The surface covered by this nanobody lies on a DUF7710 domain-containing protein from Rothia. It runs from a short helical stretch, along a loop of aromatic and polar side chains, to neighboring strands. All structures and binding outcomes here are computed predictions, and none comes from an assay.

Target sequence: MDELYIWVVQGSSASFPSAIFSSREKAVRWIEKYKISGILSKYPLDISIYDWAITQGLFKPKRDDQKTPGFIQSFSTVHIEDSQYVDGVEEG

Starting nanobody: QVQLAESGGGLVQPGGSLRLSCSASGGYFELYKMGWYRQAPGKQRELVASIGDFTNRGTNYADSVKGRFTISRDNVEKRVYLEMNNLKPEDTAVYYCNARTPGGLYWGQGTQVTVSS

Modelled complex:
């Protein structure tokens, strides 16, 4: 079964993502329309970044602190594709 | 939320060396991509060097600093370093420590590096 992905926009200074899109093109169009500043990230659907990283062989939790709720809920990896936007323009 | 503090800047003669340090507090340090940026007066901020999180610690350097600068990190002490060798007047700038995740970008206050006779 192929993995499905969604595109999440976390605005600068925002406490929560305000937009989620089924494709990068839709997300970029919205970012450009409103001149959004923030981070656009590609998330796998129906799986956490933590569990996804384990299934991809990118990470194996060995230390007890890597198995705590705090670590799991905060987990990220550079293997998740993201791009920074400033005033609707991609900066990296 | 992570907080970053830079140190190690100063005045140095051309050809000299400096070591910048950035300490981090809050959050899970090993999960952040870390980097050093710099900004000279009247210029845009530019990436100097970056180092990935614990899942991929690959490094990247701006062409202008390759072979002279080295980025490294210590996940136990929650520090990132920039070793700067063979410094040139063109390296004069405020140097900023940066931490990045999909959830946010975090910056330090900056440390001044001045390369002058």
């Amino acid at each position: 079964m192929d993995e499905l992905y969604i595109w999440v926009v976390q605005g600068s200074s925002a406490s929560f993502p305000s937009a989620i899109f089924s494709s990068r093109e839709k997300a970029v169009r919205w970012i450009e329309k409103y001149k959004i500043s923030g981070i656009l990230s590609k998330y796998p659907l129906d799986i956490s970044i933590y569990d996804w990283a384990i299934t991809q062989g990118l990470f194996k939790p060995k230390r007890d602190d890597q198995k705590t709720p705090g670590f799991i809920q905060s987990f990220s990896t550079v293997h998740i594709e993201d791009s920074q936007y400033v005033d609707g323009v991609e900066e990296g | 939320q992570v907080q970053l503090a830079e140190s190690g800047g100063g005045l140095v003669q051309p050809g000299g060396s400096l070591r910048l340090s950035c300490s981090a507090s809050g959050g899970y340090f090993e999960l952040y991509k870390m980097g050093w940026y710099r900004q000279a007066p009247g210029k845009q901020r530019e990436l100097v060097a970056s180092i990935g999180d614990f899942t991929n610690r690959g490094t990247n350097y701006a062409d202008s600093v390759k072979g002279r600068f080295t980025i490294s990190r210590d996940n136990v002490e929650k520090r990132v370093y920039l070793e700067m060798n063979n410094l040139k007047p063109e390296d004069t700038a405020v140097y900023y420590c940066n931490a990045r995740t999909p959830g946010g970008l975090y910056w330090g206050q900056g440390t001044q590096v001045t390369v002058s006779s």

Numbering is sequential along each chain and follows no antibody scheme. At the start, the binder's CDR1 lies against the target's Phe71 and Ser74, CDR2 follows the loop from Phe75 to His79, and CDR3 reaches Asp82 and Gln84. Each mutant is built on, and compared with, the best design so far, called the working design.

The first mutant is E30K+K33Y. In CDR1, Glu30 forms a salt bridge with the target's Arg63 and sits near its like-charged Asp65, while Lys33 rests against target Val78. Within the binder, this change is predicted to decrease affinity sharply. No reliable complex emerges. A lysine facing Arg63 would turn attraction into repulsion, though the tyrosine may also contribute.

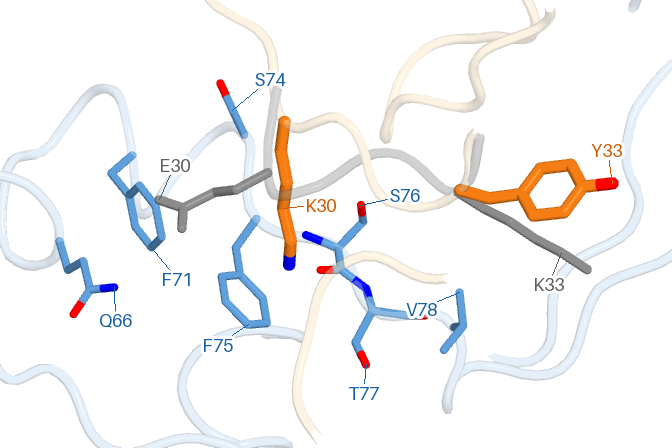
E30K+K33Y is laid onto the earlier design's pose near target Phe71, Ser74 and Val78, with old side chains in gray, new ones in orange and target residues in blue. Here and below, any dashes link polar atoms that lie close in one sampled model; the text counts only contacts that most of the models share.

F54I+N56D edits CDR2, where Phe54 lies against the target's Phe59 and Phe75, and Asn56 against its His79. What this variant does to predicted binding is reduce it. Ile54 keeps Phe59 but loses Phe75, and Asp56 still meets His79. Binder Glu30 and Thr55 pick up contacts, while CDR3 loses those with target Gln84 and Gly92. The smaller isoleucine probably covers the aromatic patch less well.

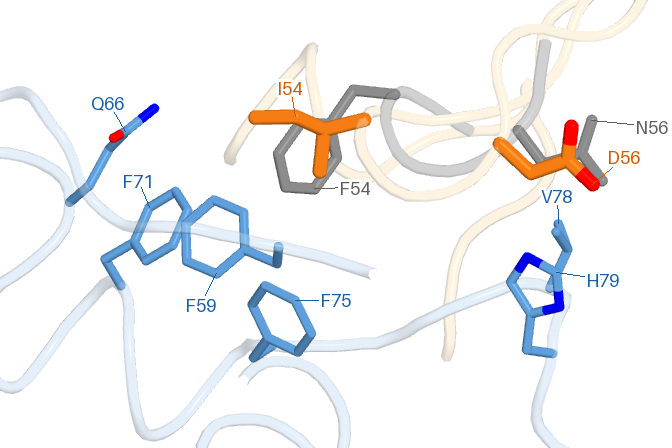
F54I+N56D is shown with target Phe59, Phe75 and His79.

N56Y+R100G replaces the same asparagine beside target His79, along with CDR3's Arg100, which forms a salt bridge with target Asp82 and a hydrogen bond to the backbone of target Gly92. Predicted binding deteriorates steeply, and the binder finds no dependable placement. Glycine can make neither of the arginine's side-chain interactions, a plausible cost that cannot be separated from the added bulk at position 56.

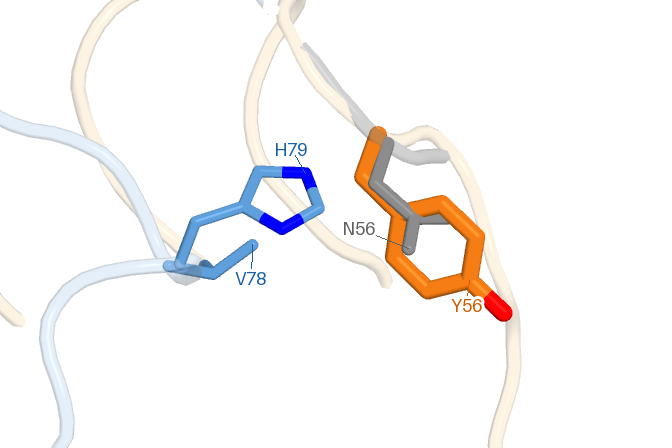
N56Y is shown beside target Val78 and His79.

R100T+G104H changes Arg100, the partner of target Asp82, and CDR3's Gly104, which only grazes target Ile39. The variant is predicted to be strongly affinity-lowering, with no trustworthy bound structure. Threonine is short and uncharged, so the missing salt bridge is again a suspect, although histidine might also crowd the loop.

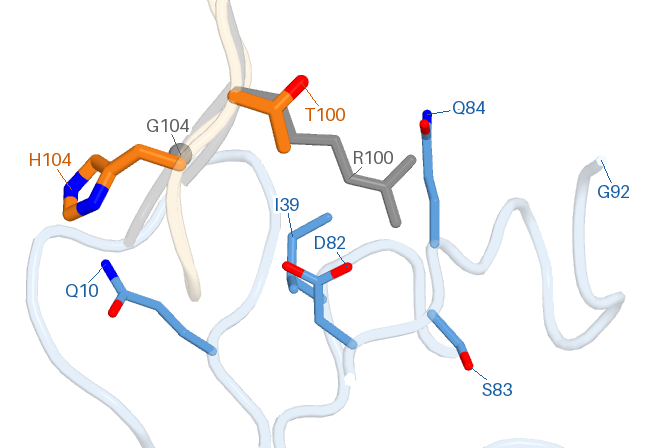
R100T+G104H is shown with target Ile39, Asp82, Gln84 and Gly92.

F54I alone replaces the binder ring that lies on target Phe59 and Phe75. The change is predicted to decrease affinity greatly, leaving the complex unresolved. This isolates a cost at position 54, presumably from lost aromatic packing. The contacts do not establish why the same edit fares less badly alongside N56D.

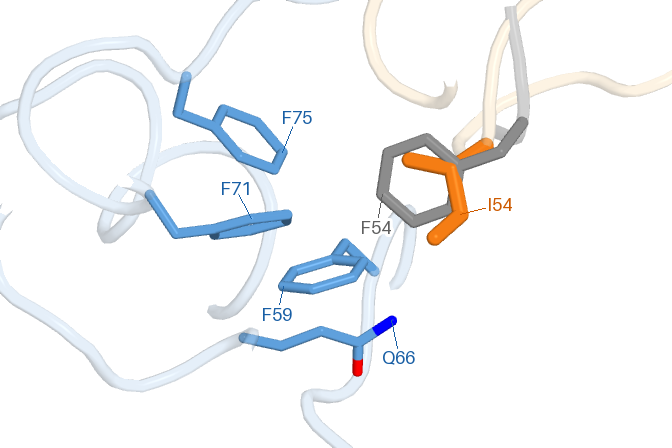
F54I is shown with target Phe59, Phe71 and Phe75.

N56G removes the CDR2 side chain resting on target His79. What it does to modelled binding is reduce it severely, and no convincing docking remains. Lost contact or a more flexible loop could be responsible, but either explanation may hold only in this sequence context.

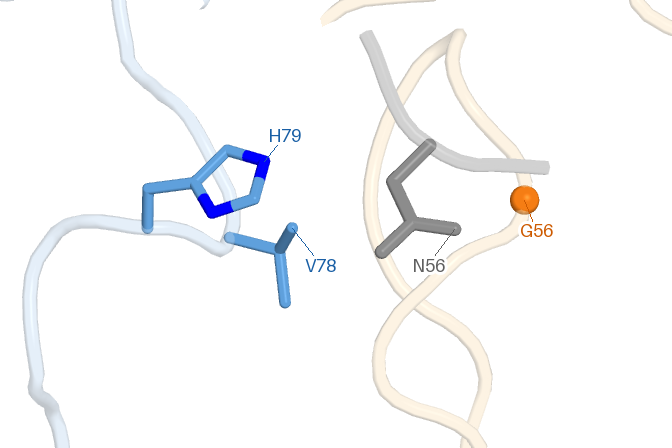
N56G is shown beside target Val78 and His79.

G52K+F54W enlarges two CDR2 residues: Gly52, which just brushes target Val78, and Phe54, on target Phe59 and Phe75. Predicted binding falls far below that of the working design, without a credible complex to inspect. Tryptophan preserves aromatic character, but either its larger ring or the new lysine may need more room than is available.

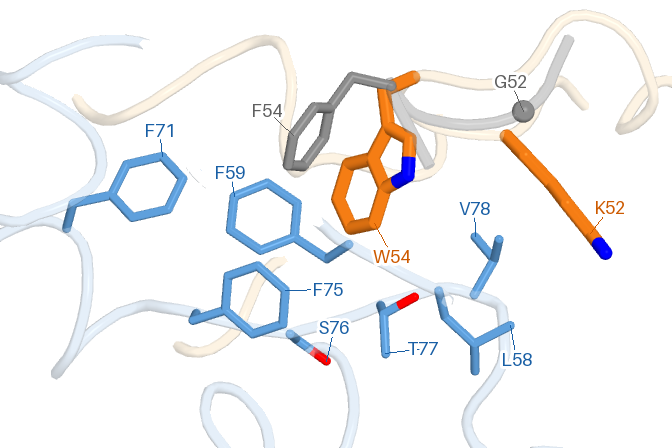
G52K+F54W is shown with target Phe59, Phe75 and Val78.

Y28Q+L105Y edits both ends of the interface. CDR1's Tyr28 lies across target Gly70, Phe71 and Ser74 and hydrogen-bonds to the Phe71 backbone, while CDR3's Leu105 touches target Gln84. The variant is computed to be strongly affinity-lowering, and its position on the target is uncertain. Glutamine lacks a broad ring to lay against the helix, which may matter, but L105Y could share the cost.

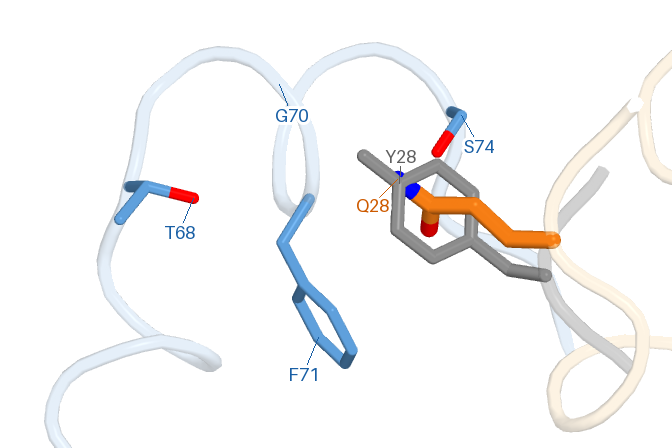
Y28Q is shown with target Gly70, Phe71 and Ser74.

P102L replaces a CDR3 proline that only skims target Gln10, Ile39, Ser41, Tyr43, Ser76, Ile80 and Asp82. This change is predicted to increase affinity, and the mutant becomes the working design. Leu102 nestles against target Tyr43, Ile49, Ile80 and Asp82, and its backbone hydrogen-bonds to target Ser76. Leucine probably fills a largely hydrophobic hollow that proline cannot reach into, and it also frees a backbone NH. Binder Thr101 now meets Ser76, while binder Leu31 loses its hydrogen bond there. Binder Arg100 trades its bond to target Gly92 for one to Gln84, and binder Thr55 gains a backbone bond to target His79.

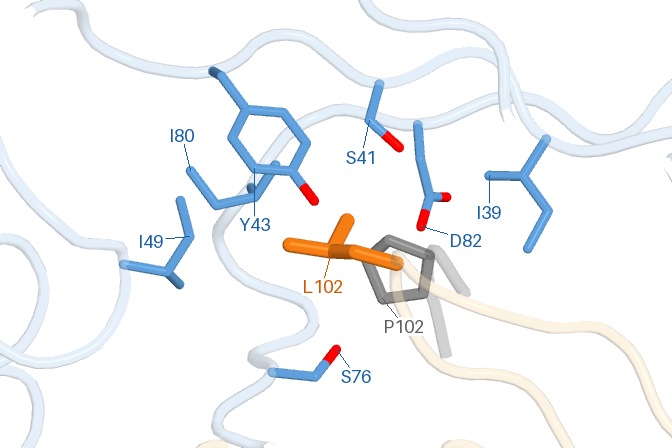
P102L is shown with target Tyr43, Ile49, Ser76, Ile80 and Asp82.

L102I+G104P alters that leucine, seated against target Tyr43, Ile49, Ile80 and Asp82, and the binder glycine grazing target Ile39. What the variant does to predicted binding is reduce it greatly. Ile102 keeps the hydrophobic partners and the Ser76 bond and adds contact with target Ser41, but loses Asp82. Pro104 only brushes target Gln10, and binder Arg100 loses its bond to target Gln84. These modest shifts do not explain so large a drop, though beta-branching or a rigid proline might strain the loop.

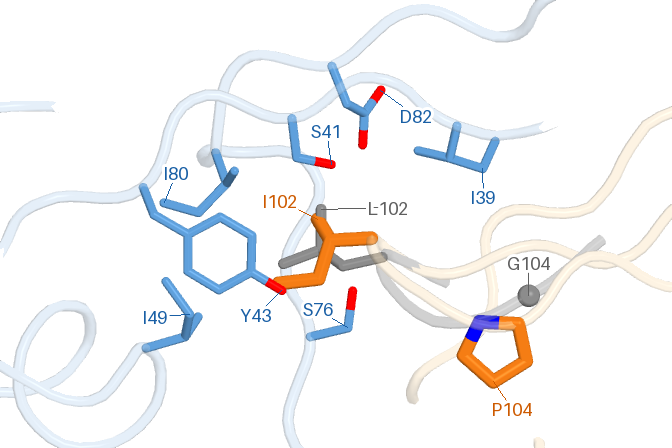
L102I+G104P is shown with target Ser41, Tyr43, Ile49, Ile80 and Asp82.

D53L+T101I changes CDR2's Asp53, which touches target Thr77 and Val78 and hydrogen-bonds to the Val78 backbone, and CDR3's Thr101, which rests on target Ser76. Modelled binding deteriorates sharply, and no reliable arrangement is found. Both edits put hydrocarbon against a loop with polar groups to satisfy, and leucine cannot make the aspartate's hydrogen bond. Either could account for the loss.

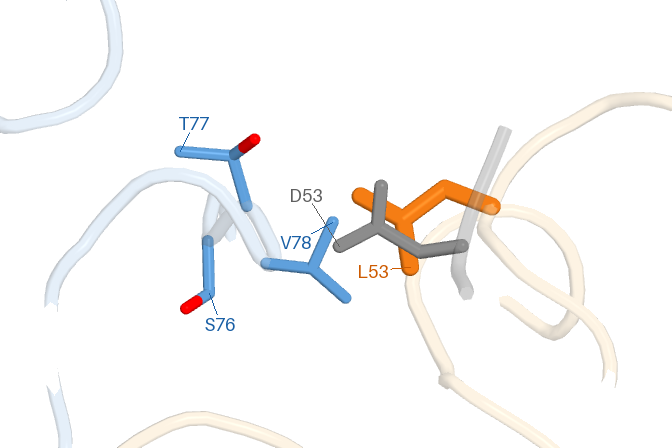
D53L is shown with target Ser76, Thr77 and Val78.

G58S+L105N combines an edit at CDR2's Gly58, which has no persistent target contact, with one at CDR3's Leu105, now lying against target Ile39 and Gln84. The variant is predicted to be affinity-enhancing, and both edits pass into the working design. Asn105 still touches Ile39 and hydrogen-bonds to Gln84, while binder Arg100 gives up its Gln84 bond and settles against Ile39. Pairing the two amides is a plausible benefit. Ser58 makes no lasting contact, but an effect on loop shape cannot be excluded.

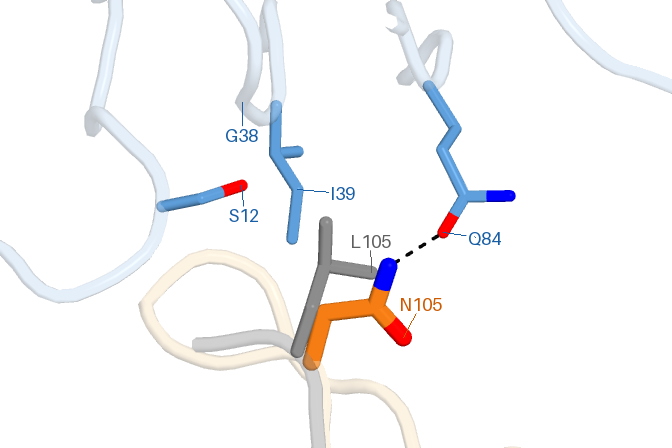
L105N is shown with target Ile39 and Gln84.

Y28T+E30Y returns to CDR1. Tyr28 covers target Gly70, Phe71 and Ser74, and Glu30 pairs with target Arg63 near Asp65 while also touching Phe71. The change is predicted to decrease affinity substantially, with no well-defined complex. It removes both a ring from the helix and a salt bridge, and a tyrosine two positions along apparently does not compensate.

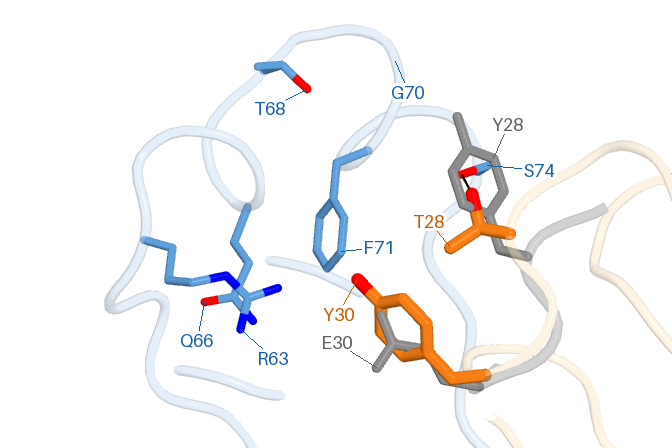
Y28T+E30Y is shown with target Arg63, Gly70, Phe71 and Ser74.

F54Y+L102R edits the binder's Phe54, now against target Phe59, Phe71 and Phe75, and its Leu102, against target Tyr43, Ile49, Ile80 and Asp82. What this does to computed binding is reduce it drastically, leaving no dependable structure. Although Asp82 is nearby, arginine would probably have to bury its charge among hydrophobic residues. The tyrosine hydroxyl may likewise suit the phenylalanine cluster poorly.

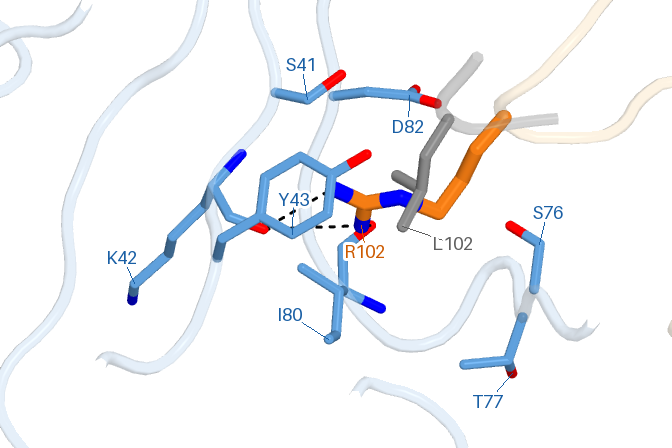
L102R is shown with target Tyr43, Ile80 and Asp82.

E30F replaces only the CDR1 glutamate that bridges to target Arg63, touches Phe71 and lies near Asp65. Predicted binding deteriorates heavily, and the binder has no settled position. With the lysine and tyrosine variants, this single edit suggests that pairing with Arg63 is worth more than extra aromatic surface or relief from Asp65's like charge.

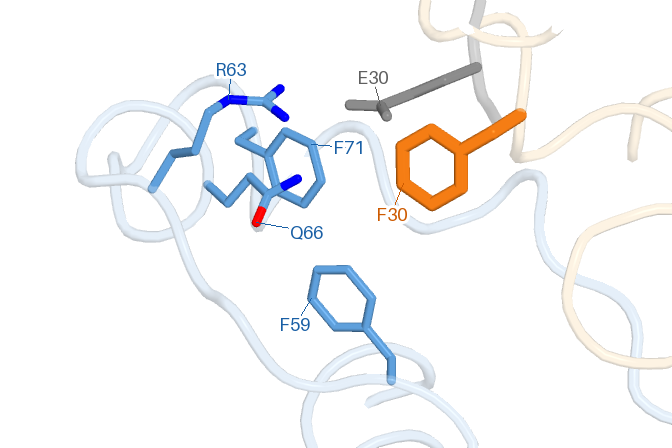
E30F is shown with target Phe59, Arg63 and Phe71.

N56G+R57P changes CDR2's Asn56, which rests on target His79, and Arg57, which has no persistent target contact. The variant is predicted to be affinity-enhancing and becomes the working design. Gly56 only brushes target Val78 and His79, and Pro57 makes no lasting contact, so the contacts do not explain the gain. Glycine followed by proline may favor a suitable turn. N56G alone fares very poorly in the starting sequence, but the background has since changed, so proline cannot be credited with a rescue.

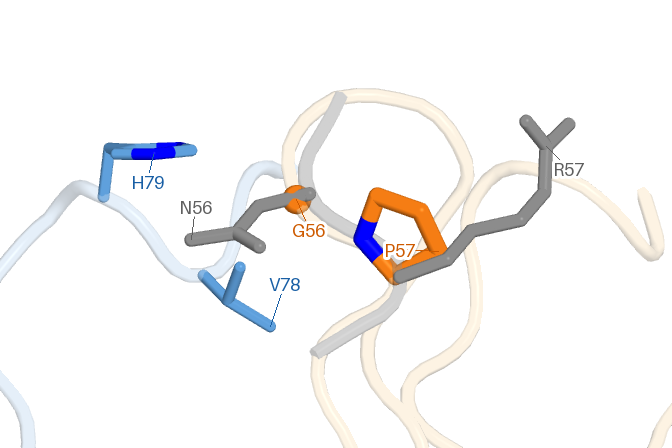
N56G+R57P is shown beside target Val78 and His79.

The best design overall carries N56G+R57P+G58S+P102L+L105N. It is predicted to bind far better than the start, with moderate confidence in the modelled interface. Its framework also reaches the target, with Tyr37 hydrogen-bonding to the backbone of target Gly92 and Arg45 forming a salt bridge with target Glu91.

Final nanobody: QVQLAESGGGLVQPGGSLRLSCSASGGYFELYKMGWYRQAPGKQRELVASIGDFTGPSTNYADSVKGRFTISRDNVEKRVYLEMNNLKPEDTAVYYCNARTLGGNYWGQGTQVTVSS

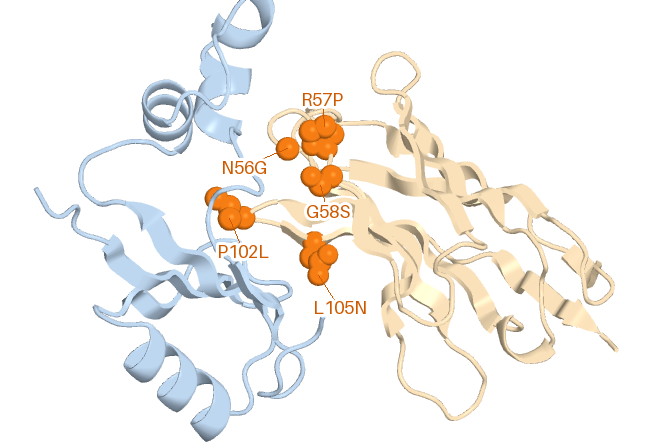
The whole final complex is shown with the target in pale blue, the binder in pale orange and the side chains that differ from the start as orange spheres.

For this target, the predictions favor hydrophobic packing at two sites: leucine at binder position 102, against target Tyr43, Ile49 and Ile80, and phenylalanine at 54, against target Phe59, Phe71 and Phe75. They also favor an acid at 30, facing target Arg63. Single edits support each of these preferences.

Paired edits give weaker support for the binder's Tyr28 on the helix, Asp53 at the backbone of target Val78, Arg100 opposite target Asp82, and a small amide at 105 beside target Gln84. Glycine, proline and serine at binder positions 56 to 58 are favored in the final context, perhaps for loop shape, and are best kept together.

The predictions argue against removing the charges at binder positions 30 and 100, changing the ring at 54, or making the polar contacts at 53 and 101 hydrophobic. They also discourage arginine or isoleucine at 102 and replacing the glycines at 52 and 104, although each of those edits is seen only in combination.